The target was an SRPBCC family protein from Nonomuraea typhae. Its site was a face of β-strands and adjoining loops, bearing both aromatic and charged side chains.

Target sequence: METVENSVVIGSTPSRVYELCADLGLWPTVFSAVESVAQNRVVENEVVAEMKVIDDLGESVTWCHWYYFPAHFYIGFEVLSLPPSTVVLNGSWHVRPDKGGARLEIVHNFLTEVDAEAASGDLAKVLHRSTERVLGELSTYLQRERDEAGNPGASRRPVPSAWPVSAGGDVALVL

Starting nanobody: DVQLQASGGGSVQAGGSLRLSCVASQNSSENFPRGWYRQVPGSQRERVALIFEDEARYAGSVEGRFTISRDNAKNSIYLQMNNLKPEDSAVYYCRAFGRGNYWGQGTQVTVSS

Co-folded model of the target and the binder:
Amino acid sequence: METVENSVVIGSTPSRVYELCADLGLWPTVFSAVESVAQNRVVENEVVAEMKVIDDLGESVTWCHWYYFPAHFYIGFEVLSLPPSTVVLNGSWHVRPDKGGARLEIVHNFLTEVDAEAASGDLAKVLHRSTERVLGELSTYLQRERDEAGNPGASRRPVPSAWPVSAGGDVALVL
Amino acid sequence: DVQLQASGGGSVQAGGSLRLSCVASQNSSENFPRGWYRQVPGSQRERVALIFEDEARYAGSVEGRFTISRDNAKNSIYLQMNNLKPEDSAVYYCRAFGRGNYWGQGTQVTVSS
Repeated sequence: METVENSVVIGSTPSRVYELCADLGLWPTVFSAVESVAQNRVVENEVVAEMKVIDDLGESVTWCHWYYFPAHFYIGFEVLSLPPSTVVLNGSWHVRPDKGGARLEIVHNFLTEVDAEAASGDLAKVLHRSTERVLGELSTYLQRERDEAGNPGASRRPVPSAWPVSAGGDVALVL
Repeated sequence: DVQLQASGGGSVQAGGSLRLSCVASQNSSENFPRGWYRQVPGSQRERVALIFEDEARYAGSVEGRFTISRDNAKNSIYLQMNNLKPEDSAVYYCRAFGRGNYWGQGTQVTVSS
């Protein structure tokens, strides 16, 4: 069992960071690698989602079971559509308070097939790199959101959703 | 790596009770969700109960009858199963979210009418 960890400190509140991470409908807007998301609710706080992803390995479709724990800013996940030579891939997104903002930690756990050690090393590198991009894009999105909240006249898409709290939510934020 | 071992299964008459235990090999799961799943042969595993700190949630079919709990000092979770029904018969597995976790061996629960 291999583990890949990534983290970032973000100048937004823990609850706001969690809300963005948990809102899969916004992921195509926030993350450049996510083309689309289709969700199916299993029960309250559990979702199975299909994602069309375009990354360094090309276009793919992933299916993932998401487990939400909003009271603890924790998201568990299990990949159902495993990469080649992969036996299991699961992990978590966890948001904690950190001085002046929040710390987001993303963990991937995986196991590859026997005799696939090169594939294991390659998957670990891909997961680390793609997750660093995810964290960077999420940070950038939240920074822009904070900047627009401080200057509401700069928002491209005012208000049809939630005035005065919608300081550019559905405006095409350029990342 | 974290190893999970479920125990405490057995045979019981309908209406009876059992308590399942799950110990983890490492104390790395204290701050992560943990839970119980069950599987009937030929079916996919079903989530039975999850616990994270003081938050617990249950499958609708067991709510009010089953109680999940944890003991961080023993690196363990428990499932108290009351008013058992024949449809509760399954192999029960424990799980921990977070780092290095994997599904271990389960414990059989058999409820006779």

All structures and binding effects described here were computed rather than measured. Residues are numbered sequentially along each chain, not by an antibody scheme, and every replacement was in the binder.

The first mutant, Pro33→Leu, changed a CDR1 proline that rested on target Phe69 and Tyr74. It was predicted to help binding and became the working design. Leucine kept both partners, while binder Asp54 gained a hydrogen bond to target His72 and binder Glu55 reached target Phe69 and Ala71. Binder Phe32 and Phe97 left target Tyr74, and binder Tyr37 lost its hydrogen bond to target Tyr67. A larger side chain on a freer backbone may have let the interface resettle.

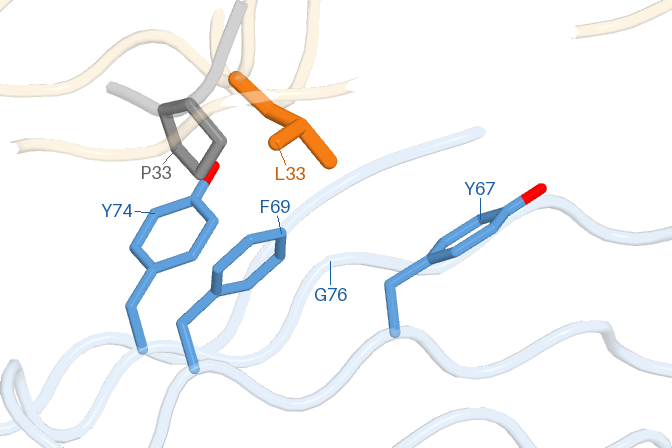
Pro33→Leu near target Phe69 and Tyr74, with the old side chain gray, the new one orange and target residues blue. In every panel, a dashed line is a polar contact in that particular model; the text counts only contacts that most of the models share.

Phe97→Ile replaced a CDR3 ring lying against target Glu78 and Asn90. Against the working design, it was predicted to make a far poorer binder. No reliable binding mode emerged; the lost ring or isoleucine's branching beside the backbone may have spoiled the fit.

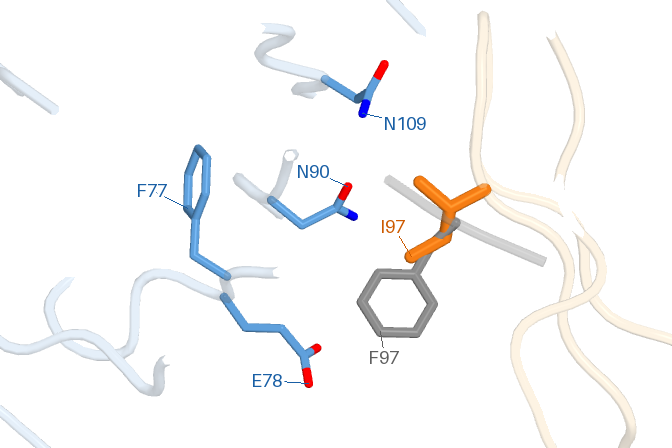
Phe97→Ile overlaid on the earlier pose, near target Glu78 and Asn90.

Asp54→Leu + Glu55→Trp altered CDR2 acids that hydrogen-bonded to target His72 and the Ala71 backbone, respectively. Predicted affinity fell sharply, and the binder could not be placed with confidence. Bulky hydrophobic groups perhaps suited this target loop poorly, though neither replacement could be blamed alone.

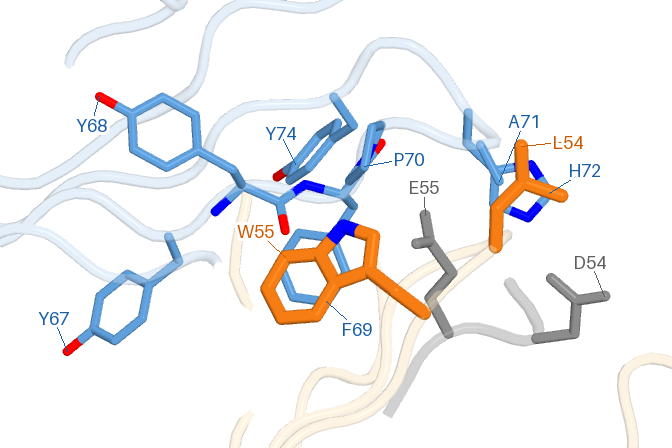
Asp54→Leu + Glu55→Trp overlaid on the earlier pose, near target Phe69, Ala71 and His72.

Leu50→Pro changed a CDR2 residue touching target Tyr67. The mutant was expected to bind far worse and gave no dependable complex. Proline lacks an amide hydrogen and probably disturbed the binder's strand, besides removing leucine's contact.

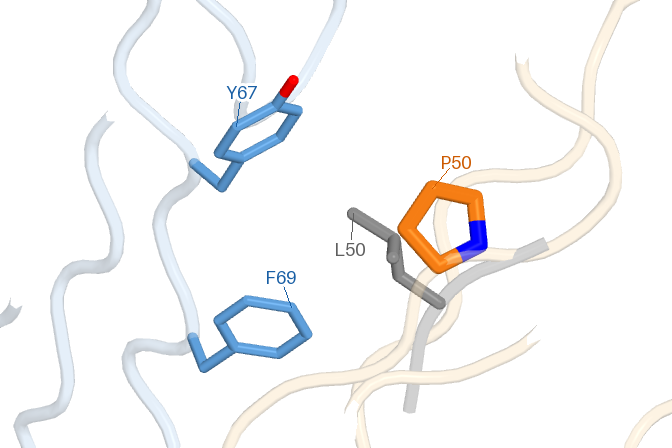
Leu50→Pro overlaid on the earlier pose, near target Tyr67 and Phe69.

Glu55→Ser + Gly98→Tyr changed a glutamate contacting target Phe69, Ala71 and His72, and a CDR3 glycine whose backbone hydrogen-bonded to target Ser92 and Asn109. The pair was predicted to hurt binding severely, leaving the arrangement uncertain. Tyrosine may have lacked room where glycine approached closely, but this mutant did not separate the two effects.

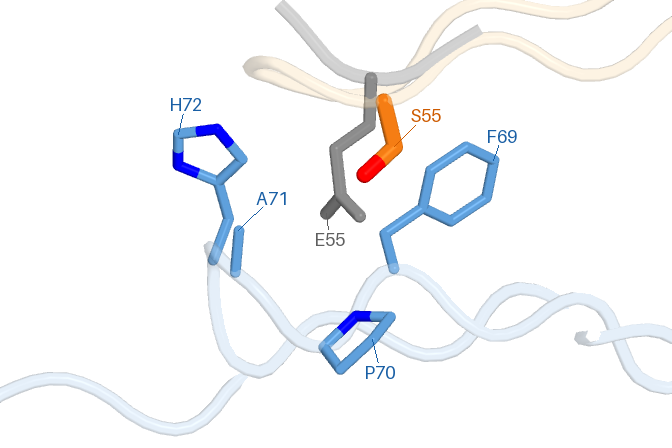
Glu55→Ser overlaid on the earlier pose, near target Phe69, Ala71 and His72.

Asn31→Asp charged a CDR1 position that hydrogen-bonded to target His94. It was predicted to make a better binder and was carried forward. Aspartate formed a salt bridge with target Arg96, while binder Phe52 gained contact with target His94 and binder Glu55 left target His72. Pairing opposite charges, with little change in size, was the likely benefit.

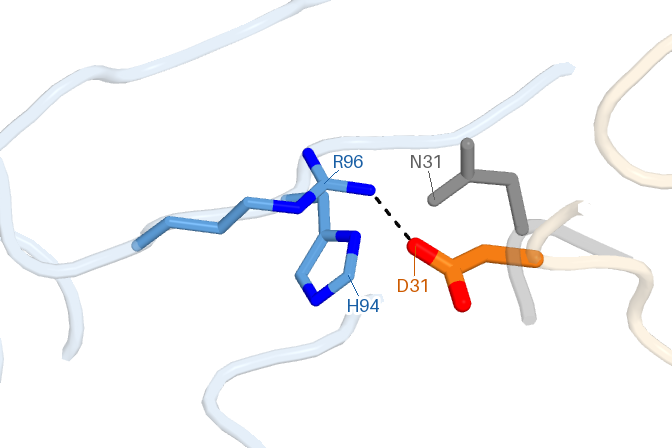
Asn31→Asp near target His94 and Arg96.

Glu53→Val replaced a CDR2 side chain lying along target His72. Computed affinity fell steeply, with no trustworthy pose. Short, branched valine may have lacked the reach or polarity needed here, although that contact hardly explained so large a loss.

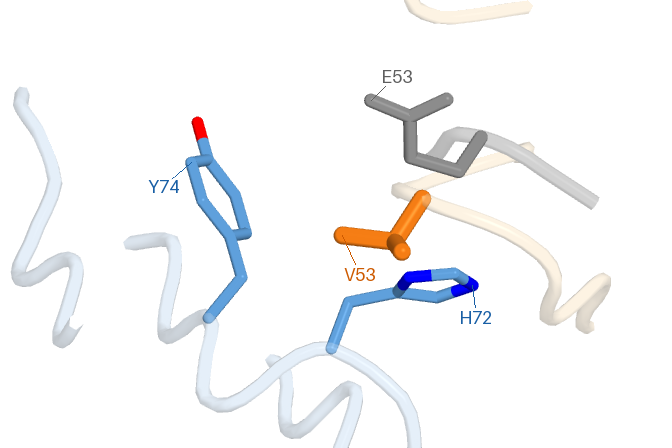
Glu53→Val overlaid on the earlier pose, near target His72 and Tyr74.

Leu33→Gly + Phe52→Glu changed residues that both covered target Phe69 and Tyr74, the phenylalanine also meeting target His72 and His94. The mutant was predicted to bind far worse, and its contacts were uncertain. Together, the replacements probably stripped the hydrophobic cover from this aromatic patch.

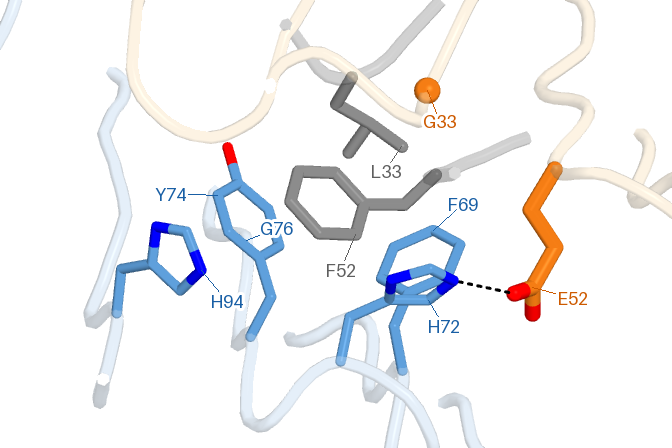
Leu33→Gly + Phe52→Glu near target Phe69, His72, Tyr74 and His94.

In Arg57→Leu + Asn101→Asp, the CDR2 arginine had touched target Asn45 and Phe69 and hydrogen-bonded to the Tyr68 backbone, while the CDR3 asparagine had touched target Met1. The pair was predicted to help binding, and both joined the working design. Leucine gave up the hydrogen bond but nestled among target Val43, Asn45, Tyr67 and Phe69. Aspartate kept Met1 and hydrogen-bonded to target Asn90, and binder Tyr37 gained a hydrogen bond to target Glu78. Broader nonpolar packing, the new polar contacts or both could have been responsible.

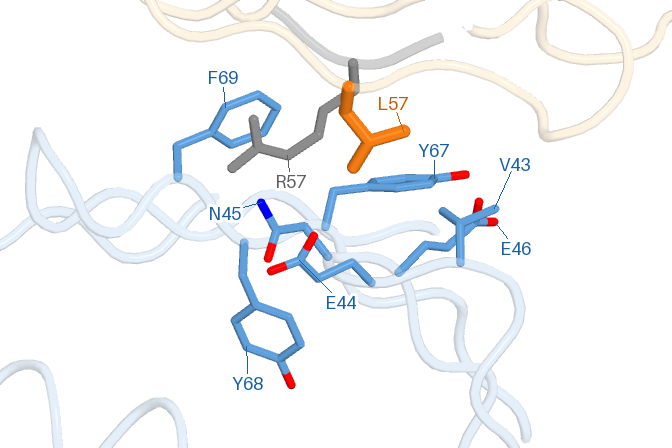
Arg57→Leu near target Val43, Asn45, Tyr67 and Phe69.

Leu33→Phe + Leu57→Val enlarged the residue over target Phe69 and Tyr74 and shortened the one reaching target Val43 and Tyr67. The prediction was a poorer binder than the working design. Phenylalanine added target Gly76, but valine lost Val43 and Tyr67, and binder Phe52 left target His94. The lost packing plausibly outweighed the gains.

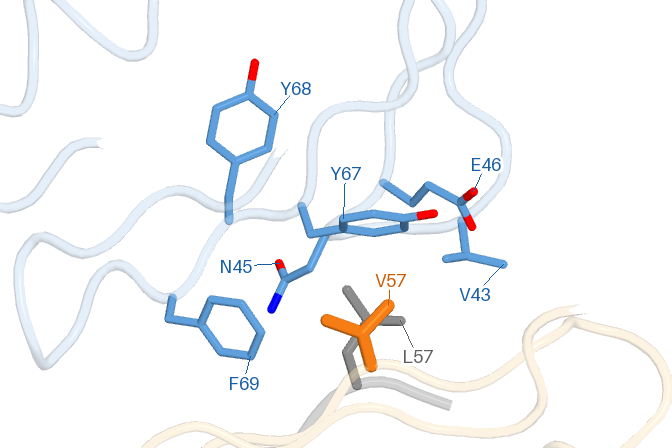
Leu57→Val near target Val43, Asn45, Tyr67 and Phe69.

Ser28→Leu + Asp31→Asn changed a CDR1 serine without a stable partner and the aspartate paired with target His94 and Arg96. Predicted affinity stayed level, and neither replacement was kept. Leucine found no lasting contact, asparagine hydrogen-bonded to both His94 and Arg96, and binder Gly98 lost its bond to target Ser92. The asparagine's bonds may have offset the missing salt bridge, suggesting that aspartate's earlier advantage depended on context.

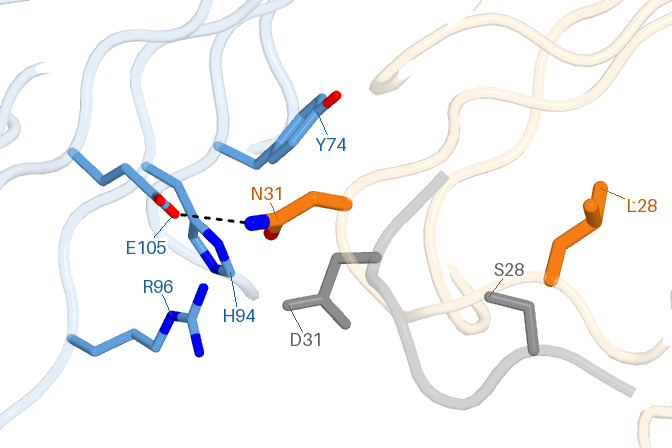
Ser28→Leu + Asp31→Asn with target His94 and Arg96.

Glu55→Ser, now alone, shortened the residue that touched target Phe69 and hydrogen-bonded to the Ala71 backbone. The mutant was expected to bind about as well and was not adopted. Serine only grazed that loop, binder Asp31 lost its bond to target His94, and binder Leu57 left target Asn45. The glutamate's contacts thus appeared dispensable, implicating Gly98→Tyr in the earlier paired loss, although the working design had since changed.

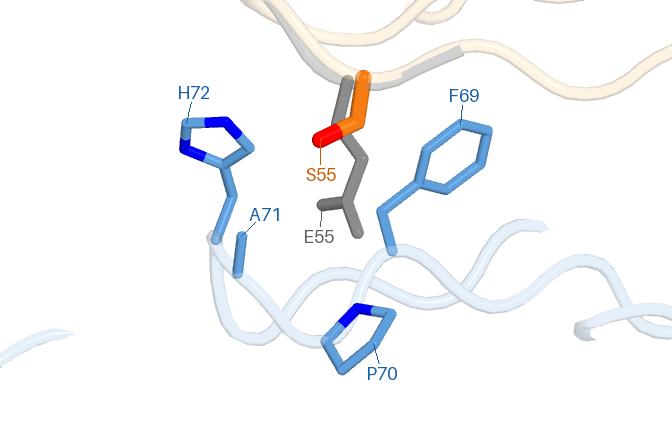
Glu55→Ser near target Phe69, Ala71 and His72.

Phe97→Leu again replaced the ring against target Glu78 and Asn90. It was modelled as neutral for binding, and phenylalanine stayed. Leucine retained only Asn90; elsewhere, binder Leu50 and Arg99 gained packing while binder Asp31, Gly98 and Asp101 shed contacts. Because leucine and isoleucine are isomers, the earlier loss probably reflected branching near the backbone more than the missing ring.

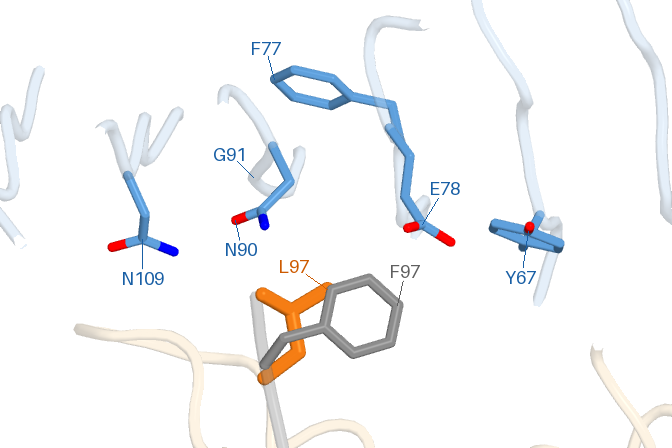
Phe97→Leu near target Glu78 and Asn90.

Ile51→Phe enlarged a CDR2 residue that only brushed target Phe69. Computed affinity dropped far below that of the working design, and no convincing complex emerged. So marginal a contact did not explain this; the ring may have disrupted the binder's own packing beneath CDR2.

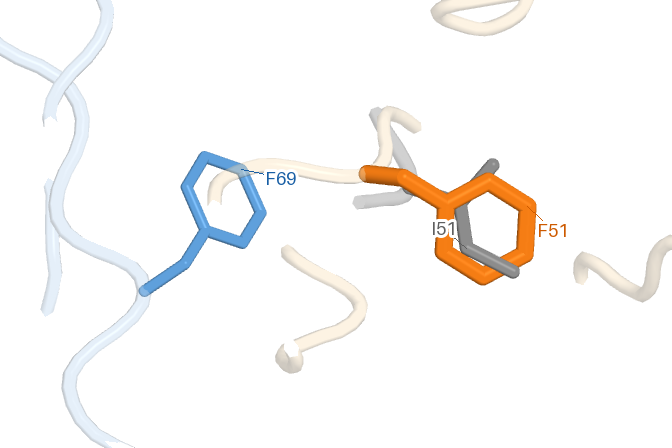
Ile51→Phe overlaid on the earlier pose, near target Phe69.

Ile51→Tyr + Ala56→Asn altered two CDR2 residues at the fringe of target Phe69. The mutant was predicted to bind worse. Tyrosine still scarcely reached Phe69, asparagine had no consistent partner, and binder Glu55 regained target His72. These contacts left the loss unexplained, though an aromatic ring at position 51 may again have fitted poorly within the binder.

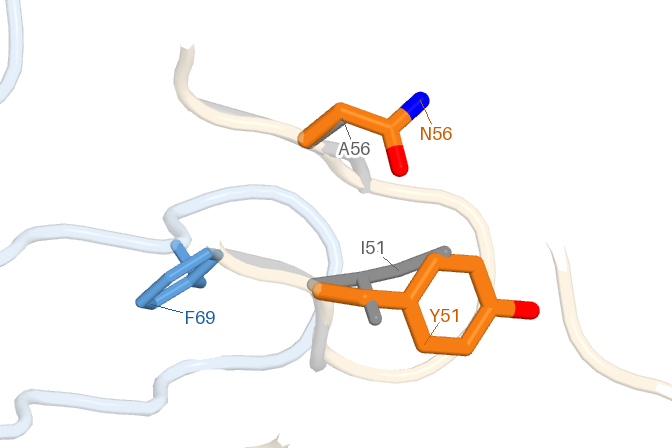
Ile51→Tyr + Ala56→Asn near target Phe69.

The best design overall carried Asn31→Asp + Pro33→Leu + Arg57→Leu + Asn101→Asp. It was predicted to bind far better than the starting nanobody, through a confidently modelled interface.

Final sequence: DVQLQASGGGSVQAGGSLRLSCVASQNSSEDFLRGWYRQVPGSQRERVALIFEDEALYAGSVEGRFTISRDNAKNSIYLQMNNLKPEDSAVYYCRAFGRGDYWGQGTQVTVSS

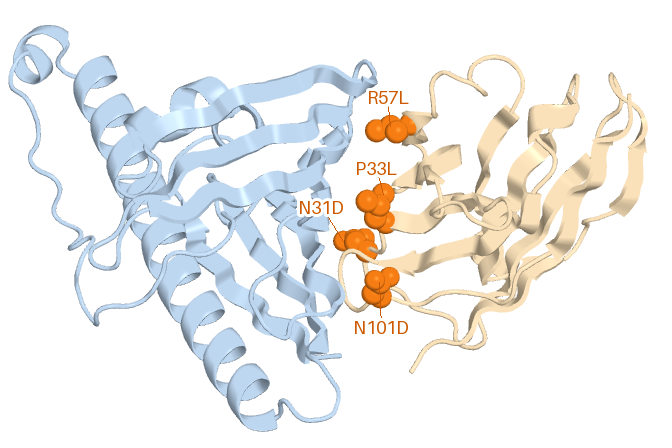
The whole final complex, with the target pale blue, the binder pale orange and side chains differing from the start as orange spheres.

The predictions favored hydrophobic cover for target Tyr67, Phe69 and Tyr74, supplied by binder Leu33, Leu50, Phe52 and Leu57. Around it lay complementary charges: binder Asp31 met target Arg96, while binder Arg47, Arg95 and Arg99, none of them varied, met target Glu46, Glu78 and the Glu5/Glu105 pair, respectively. Binder Glu53 and Asp54 engaged target His72, binder Asp101 bonded to target Asn90, and the backbones of binder Gly98 and Gly100 bonded to target Asn109.

Within the binder, the predictions tolerated serine at 55, leucine at 97, and asparagine at 31 alongside leucine at 28. They disfavored proline at 50, aromatic rings at 51, β-branched residues at 53 and 97, and probably bulk at 98. Paired replacements also argued against making 54 and 55 hydrophobic, stripping the nonpolar side chains from 33 and 52, or enlarging 33 while shortening 57.